Substitutions in a minibinder against a Pseudomonas ABM domain-containing protein

The target was an ABM domain-containing protein from Pseudomonas.

Target sequence: MLQKKVVGTLEVLISSIKDLSLESSILACLSRLRAARGCLEYRFTRSHEQPDLWILQSQWASEEDMENHMGCRDLTDLIQLLAKFSRALQFSTRNGGGANAL

Starting binder sequence: MKIIRLIKTLKKTLDEILENVPLTLEELFEKVEEILEEFDVEYEYDGGEDVVGRVRYYDKERGLWRTLGIFVYDENDNVVPLFVPPREN

The predicted pose of the binder on its target:
Amino acid sequence: MLQKKVVGTLEVLISSIKDLSLESSILACLSRLRAARGCLEYRFTRSHEQPDLWILQSQWASEEDMENHMGCRDLTDLIQLLAKFSRALQFSTRNGGGANAL
Amino acid sequence: MKIIRLIKTLKKTLDEILENVPLTLEELFEKVEEILEEFDVEYEYDGGEDVVGRVRYYDKERGLWRTLGIFVYDENDNVVPLFVPPREN
Repeated sequence: MLQKKVVGTLEVLISSIKDLSLESSILACLSRLRAARGCLEYRFTRSHEQPDLWILQSQWASEEDMENHMGCRDLTDLIQLLAKFSRALQFSTRNGGGANAL
Repeated sequence: MKIIRLIKTLKKTLDEILENVPLTLEELFEKVEEILEEFDVEYEYDGGEDVVGRVRYYDKERGLWRTLGIFVYDENDNVVPLFVPPREN
């Protein structure tokens, strides 16, 4: 059984945002997403250099955990929420290192 | 790899179409399906019953289903694809 950490990155270019309720909604979603099987970390950051670039980054214990996450309704709802306030969305994955315990 | 070429083909074809014409979810999936059939990929659509659709493909080398892309509604209610390329390659 081979286990590799995987990092998922969702980059969002926000078109128009007038208040902080979107950010609060995102943070509430992250709280739920962090409880998912195999989730090692889930972070939301705003790029300092590009203030309308919002970054959601997650780390998973295995590829299978990541793919289960991709089918999670909490993620689908979050992506749809972000898409309604954005002009661009990009998702990518990368290896997050070896299969070592955290 | 075949999936990398598939995604490149999908992006190129859909970018040209979507630049000029907004598509419904059904129309977008039909275009995606045509290309999936050309690449002889085992796929499954778990279509959005409300707002979002997802296409998965079977990765024979890894023995698991992977997300090819998610279809979402942007701020103008146009359906756009969010493709998930395989890791860096």

All structures here were computed, and the binding outcomes are predictions drawn from them, not measurements.

The first trial made R66Y and Y73L in the starting binder, and predicted binding fell sharply. In the parent, the best design so far, both residues lay on the third strand. Arg66 formed a salt bridge with target Glu63 and rested against Glu67, while Tyr73 met target Gln80 through packing and a backbone hydrogen bond. The variant could not be placed reliably on the target. Losing a positive charge beside two glutamates may have hurt, but neither substitution was tested alone.

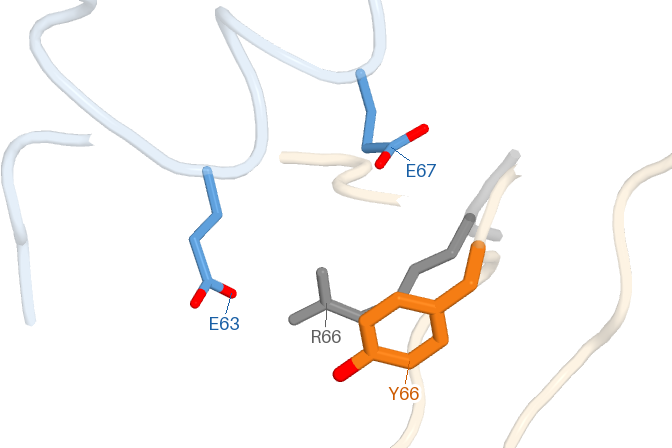
R66Y overlaid on the parent's pose near target Glu63 and Glu67, with the old side chain gray, the new one orange and target residues blue. Only one of the repeated predictions is pictured each time, with dashes for its possible hydrogen bonds; the discussion ignores those that don't recur across predictions.

The Y73A and F83S variant was set against the parent, and its predicted binding was indistinguishable. Binder Ala73 gave up the contacts with target Gln80, and position 83, on the fourth strand, only grazed the target before and after. The binder shifted, losing much of its Leu82 packing but gaining contacts that included a salt bridge from its Glu49 to target Arg73. These may have offset the losses. Neither substitution was kept.

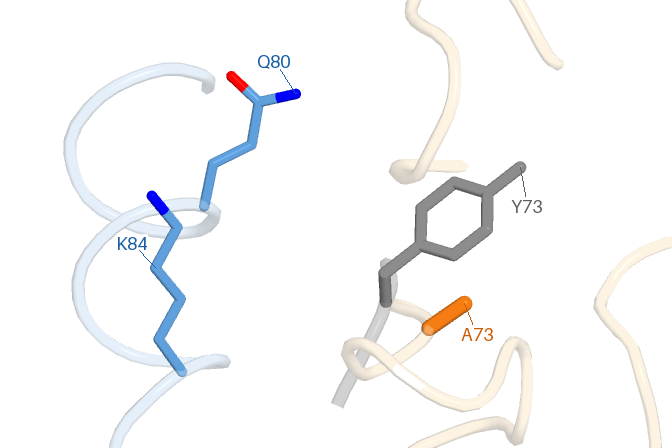
Y73A with target Gln80 and Lys84.

Against the parent, Y73L with F83M lost on predicted affinity. Binder Leu73 kept the backbone hydrogen bond to target Gln80 but no longer packed against it, while Met83, like the phenylalanine before it, only brushed target Phe91. The missing tyrosine ring may have mattered here because no comparable shift in pose made up for it, though F83M could have contributed.

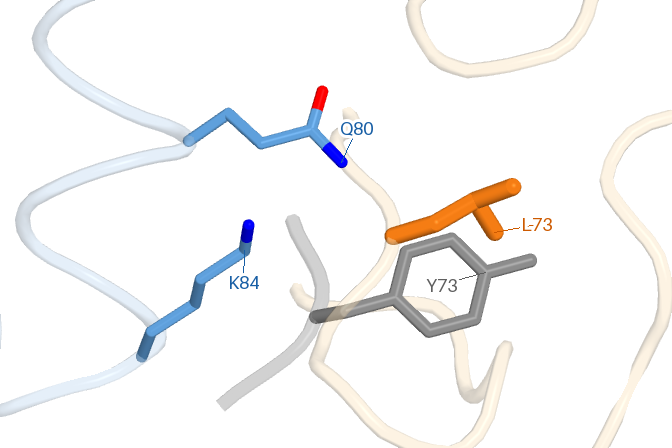
Y73L with target Gln80 and Lys84.

The next mutant carried I70A and E75L; predicted binding was greatly diminished. On the parent's third strand, Ile70 had lightly touched target Met70 and Ile79. Its loop residue Glu75 had hydrogen-bonded to target Ser15 and, backbone to backbone, to Ala83. No dependable complex emerged, so the cause could have been lost hydrophobic bulk, the lost polar side chain or both.

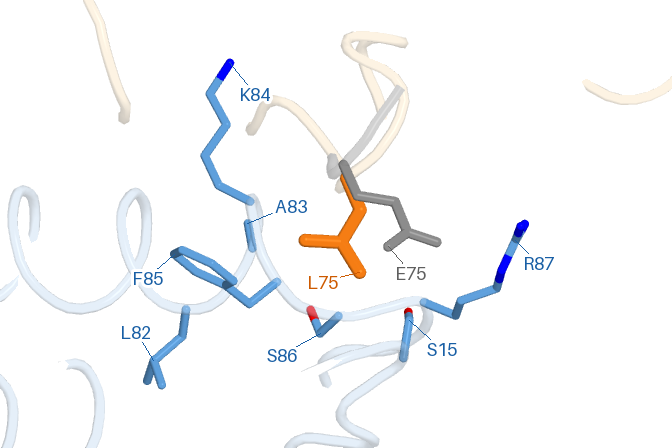
E75L overlaid on the parent's pose, with target Ser15 and the stretch from Leu82 to Arg87.

With I70F alone in place, the target was predicted to be engaged far better than by the parent. Where isoleucine had scarcely reached target Met70 and Ile79, phenylalanine packed against both and against Phe91. The larger, flat ring probably filled a hydrophobic space between the target's helical and strand residues. Elsewhere, binder Arg54 gained a salt bridge to target Glu67, and binder Arg62 lost one to target Glu63. This variant became the parent.

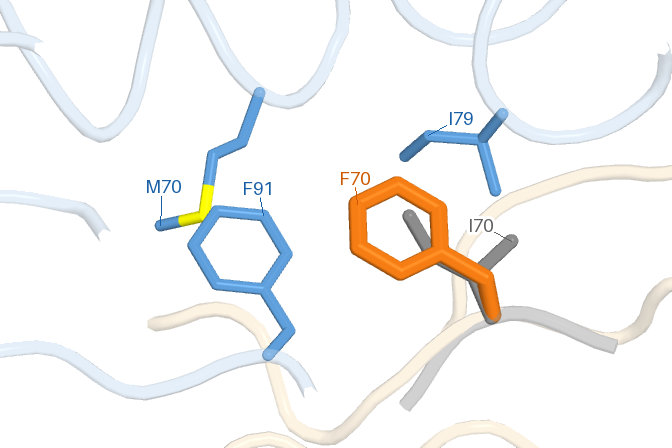
I70F with target Met70, Ile79 and Phe91.

When Y73W and L82N were made in this new parent, predicted binding dropped steeply. Binder Leu82, on the fourth strand, had lain against target Leu89, Gln90 and Phe91, a largely nonpolar surface that would poorly repay burying an asparagine amide. The bulkier tryptophan may also have fitted badly beside target Gln80. Without a trustworthy pose, these explanations could not be separated.

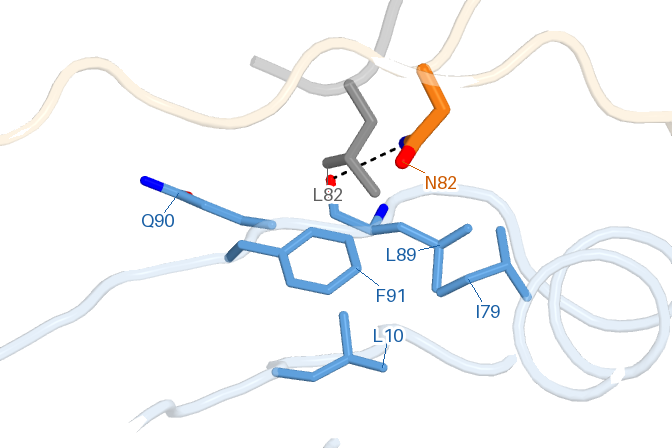
L82N with target Leu10, Ile79, Leu89, Gln90 and Phe91.

The V52P and P85N variant was compared with the parent, and its computed binding was much the same. Both substitutions lay in binder loops. Position 52 skimmed target Gln80 with either side chain. Pro85 had made only glancing contacts, whereas Asn85, which has the backbone NH that proline lacks, formed backbone hydrogen bonds with target Phe91 and Thr93 and packed against Ser92. Salt bridges from binder Arg54 and Arg66 disappeared, perhaps cancelling the gain, although that of Arg62 returned. The parent was retained.

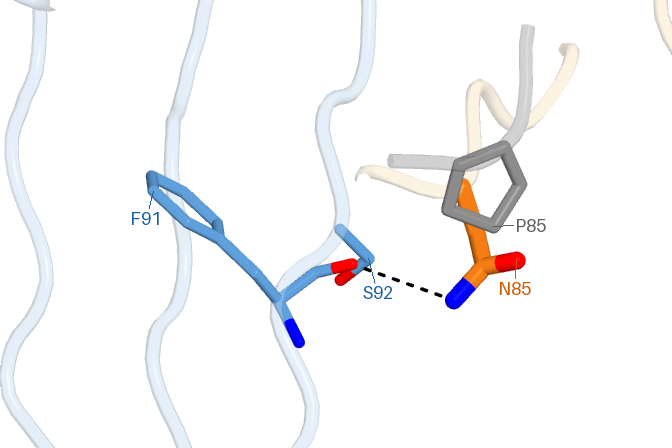
P85N with target Phe91 and Ser92.

Against the parent, F83K with E88D lost heavily on predicted affinity. Binder Phe83 had hardly touched target Phe91, and binder Glu88, in the terminal loop, had hardly touched target Asn95. The variant had no reliable pose, and such faint contacts did not explain so large a loss.

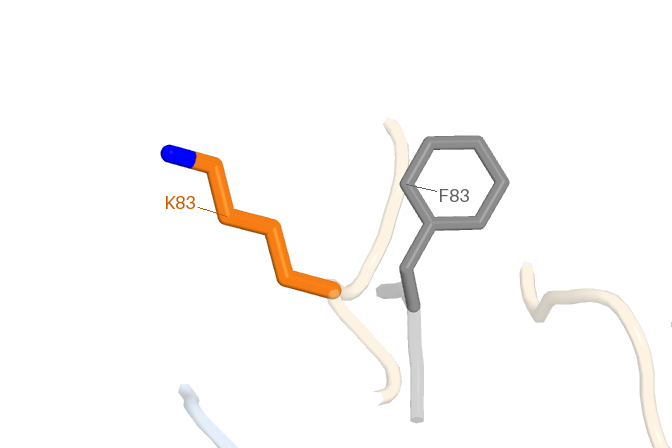
F83K, with no target residue close enough to be drawn.

In the D74Q and R87G mutant, modelled binding was severely diminished. Binder Arg87, in the terminal loop, had formed a salt bridge with target Glu63 and packed and hydrogen-bonded along the target strand from Thr93 to Asn95. Glycine managed only a backbone hydrogen bond to Thr93. On the binder's third strand, Gln74 bonded to the backbone of target Ala83, replacing the backbone hydrogen bond from Asp74 to target Lys84. Binder Phe70 also lost its packing against target Phe91. Either substitution could have been responsible.

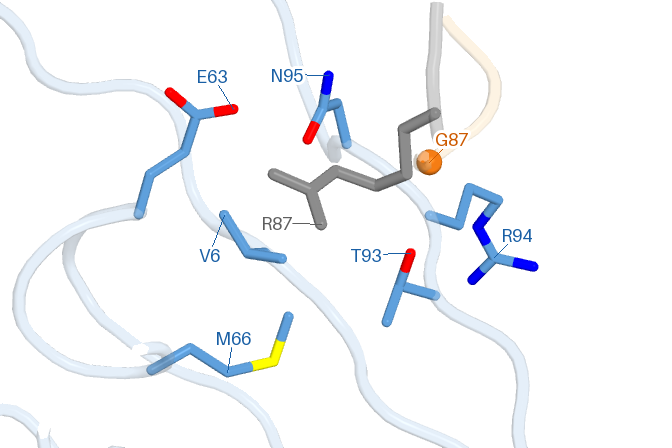
R87G with target Val6, Glu63, Met66, Thr93, Arg94 and Asn95.

With D74N and L82P in place, predicted engagement of the target was far worse than the parent's. Asparagine removed the binder's negative charge near target Lys84. Proline replaced the leucine that had covered target Leu89, Gln90 and Phe91, and it tends to disrupt strands. Both were plausible causes, but the variant could not be positioned with confidence.

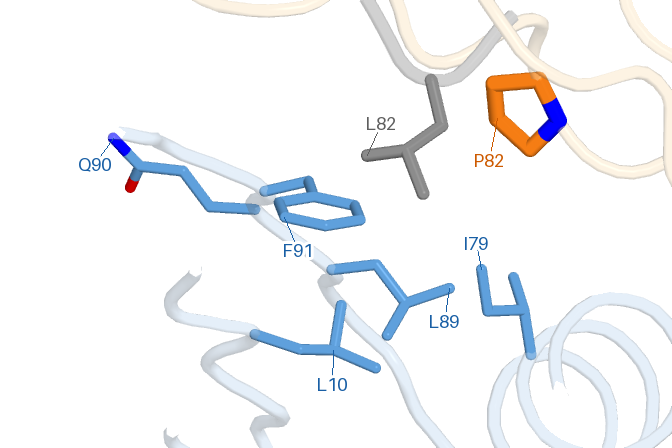
L82P overlaid on the parent's pose, with target Leu10, Ile79, Leu89, Gln90 and Phe91.

When N89S was made at the binder's C terminus, predicted binding stayed put. Asparagine and serine both merely brushed target Asn95, so exchanging these small polar residues apparently put little at stake. The substitution was not kept.

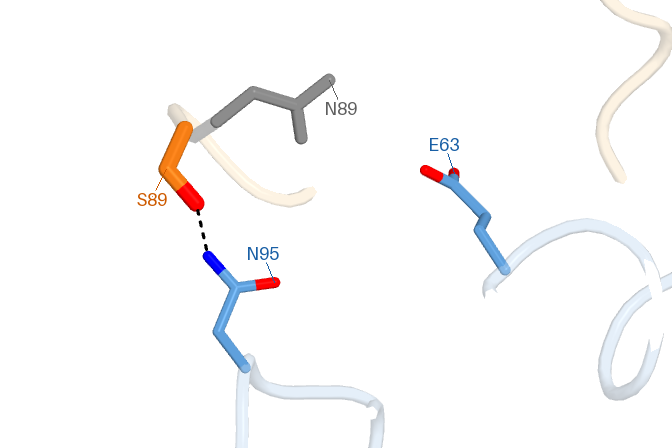
N89S with target Glu63 and Asn95.

The V51L and P85N variant was set against the parent, and its predicted binding was superior. Binder Val51, in a loop, had made no consistent contact, but the longer leucine reached target Arg73, whose side chain offers a nonpolar stem. Binder Asn85 again paired with the backbone of target Phe91 and Thr93, and binder Val52 now packed against target Thr76 and Gln80. Since P85N had only tied when combined with V52P, the gain may have come from Leu51 or from the pair together. Both were carried forward with I70F.

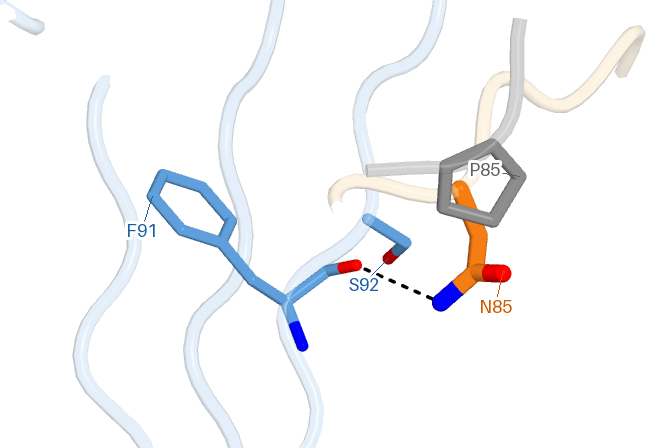
P85N beside target Phe91 and Ser92.

Against this parent, F83Y tied on predicted affinity and was not adopted. Either ring made only marginal contact with target Phe91, and the added hydroxyl found no partner on the target.

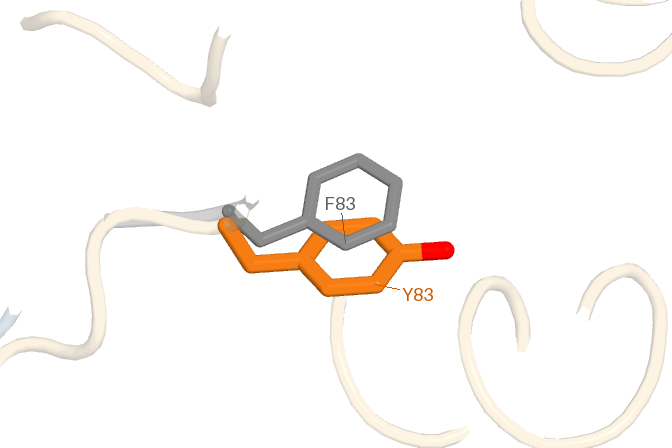
F83Y, with no target residue near enough to be shown.

The next mutant was D74E; predicted binding was greatly diminished. Binder Glu74 lost the backbone hydrogen bond to target Lys84 and made no stable contact in its place. Neighboring Glu75 lost its bond to target Ser15, and binder Leu51 moved from target Arg73 to Gln80. Because glutamate keeps the charge and adds just one methylene, the position probably depended on aspartate's short geometry. The earlier losses involving glutamine and asparagine were consistent with a need for both shape and charge, though each had a second substitution.

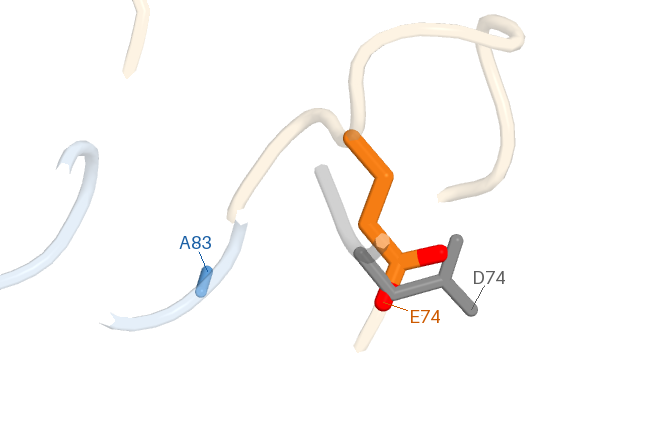
D74E with target Ala83.

With L64I on the binder's third strand, the target was predicted to be engaged about as well as by the parent. Leucine had grazed target Glu67, and isoleucine packed against Glu63 instead. A nonpolar side chain presumably had little to gain from either acidic residue, and the parent stood.

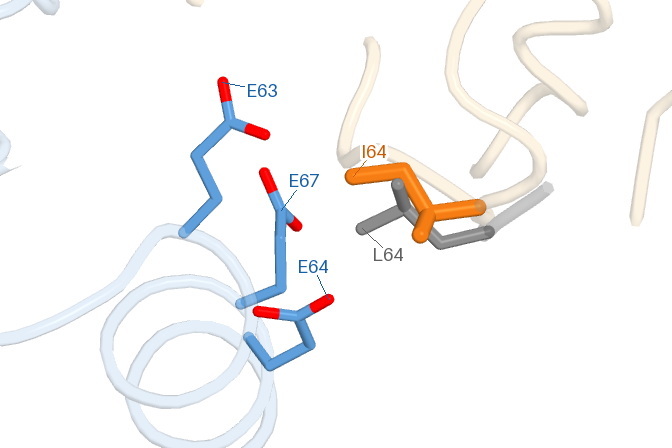
L64I with target Glu63, Glu64 and Glu67.

When V52P and L64I were made together, predicted binding held level, and neither was kept. Binder Pro52 lay against target Thr76 and Gln80 as valine had, suggesting that either compact side chain served, while binder Ile64 only skimmed target Glu63. Binder Leu51 lost its contact with target Arg73 without evident cost, which cautioned against crediting that contact alone for the earlier gain.

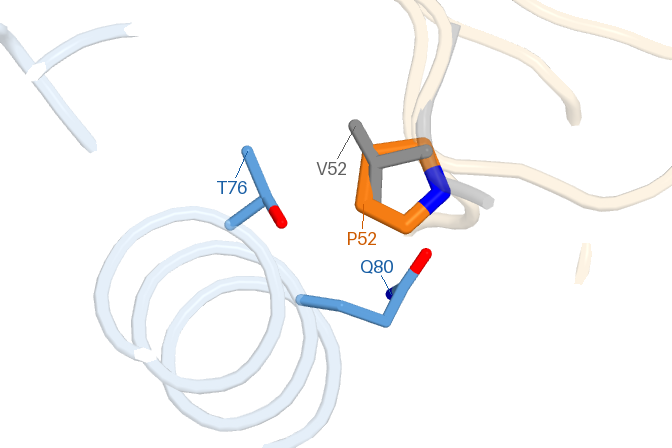
V52P with target Thr76 and Gln80.

The R5E variant was compared with the parent, and its computed binding was indistinguishable. Position 5, in the binder's first helix, made no lasting contact with the target in either form, which probably explained why a charge reversal was tolerated. It was not kept.

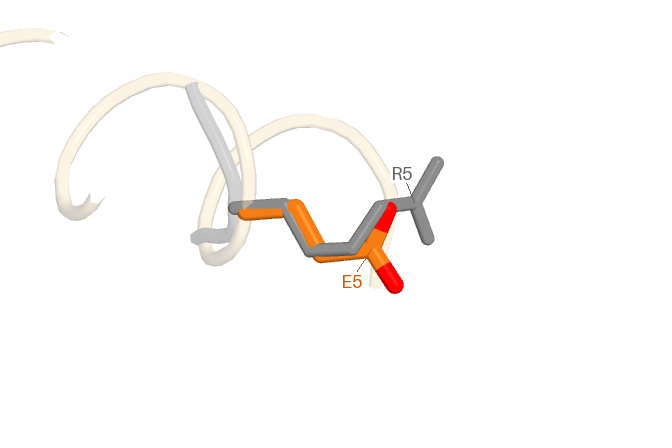
R5E, with no target residue close enough to be drawn.

The best design overall carried V51L, I70F and P85N. Its interface was modelled with confidence, and it was predicted to bind far better than the starting binder.

Final binder sequence: MKIIRLIKTLKKTLDEILENVPLTLEELFEKVEEILEEFDVEYEYDGGEDLVGRVRYYDKERGLWRTLGFFVYDENDNVVPLFVNPREN

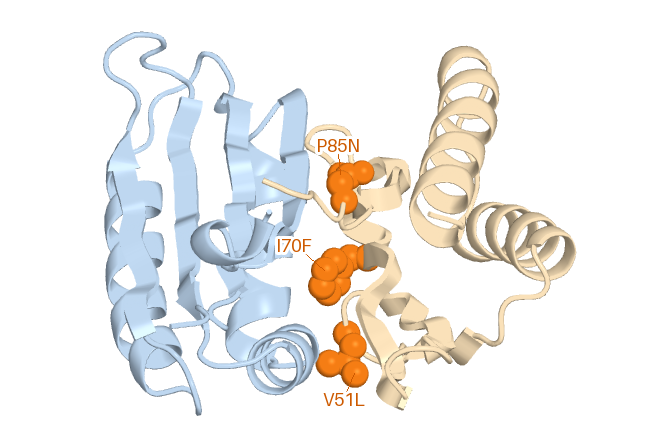
The final complex, with the target pale blue, the binder pale orange and the side chains changed by V51L, I70F and P85N as orange spheres.

The predictions most clearly favored a large aromatic side chain at binder position 70, against target Met70, Ile79 and Phe91, and aspartate at binder position 74, beside target Lys84. Both preferences were supported by single substitutions. Paired substitutions gave less certain support to binder Leu82 on the target strand from Leu89 to Phe91, and to binder Leu51 combined with Asn85, which paired with the target's backbone at Phe91 and Thr93. Around these, the best model retained complementary charges, with binder Arg62 and Arg66 facing target Glu63 and binder Asp77 facing target Lys84. It also kept binder Tyr73 against target Gln80 and binder Glu75 bonded to target Ser15.

Within the binder, the predictions disfavored lengthening Asp74, even with its charge intact. They also disfavored variants that put asparagine or proline at position 82, shrank position 70, or removed Arg66, Glu75 or Arg87, although each of those changes came with a partner. F83K with E88D was another combination to avoid, for reasons the contacts did not reveal. Conservative changes at binder positions 64, 83 and 89, and a charge reversal at position 5, were tolerated but brought no predicted gain.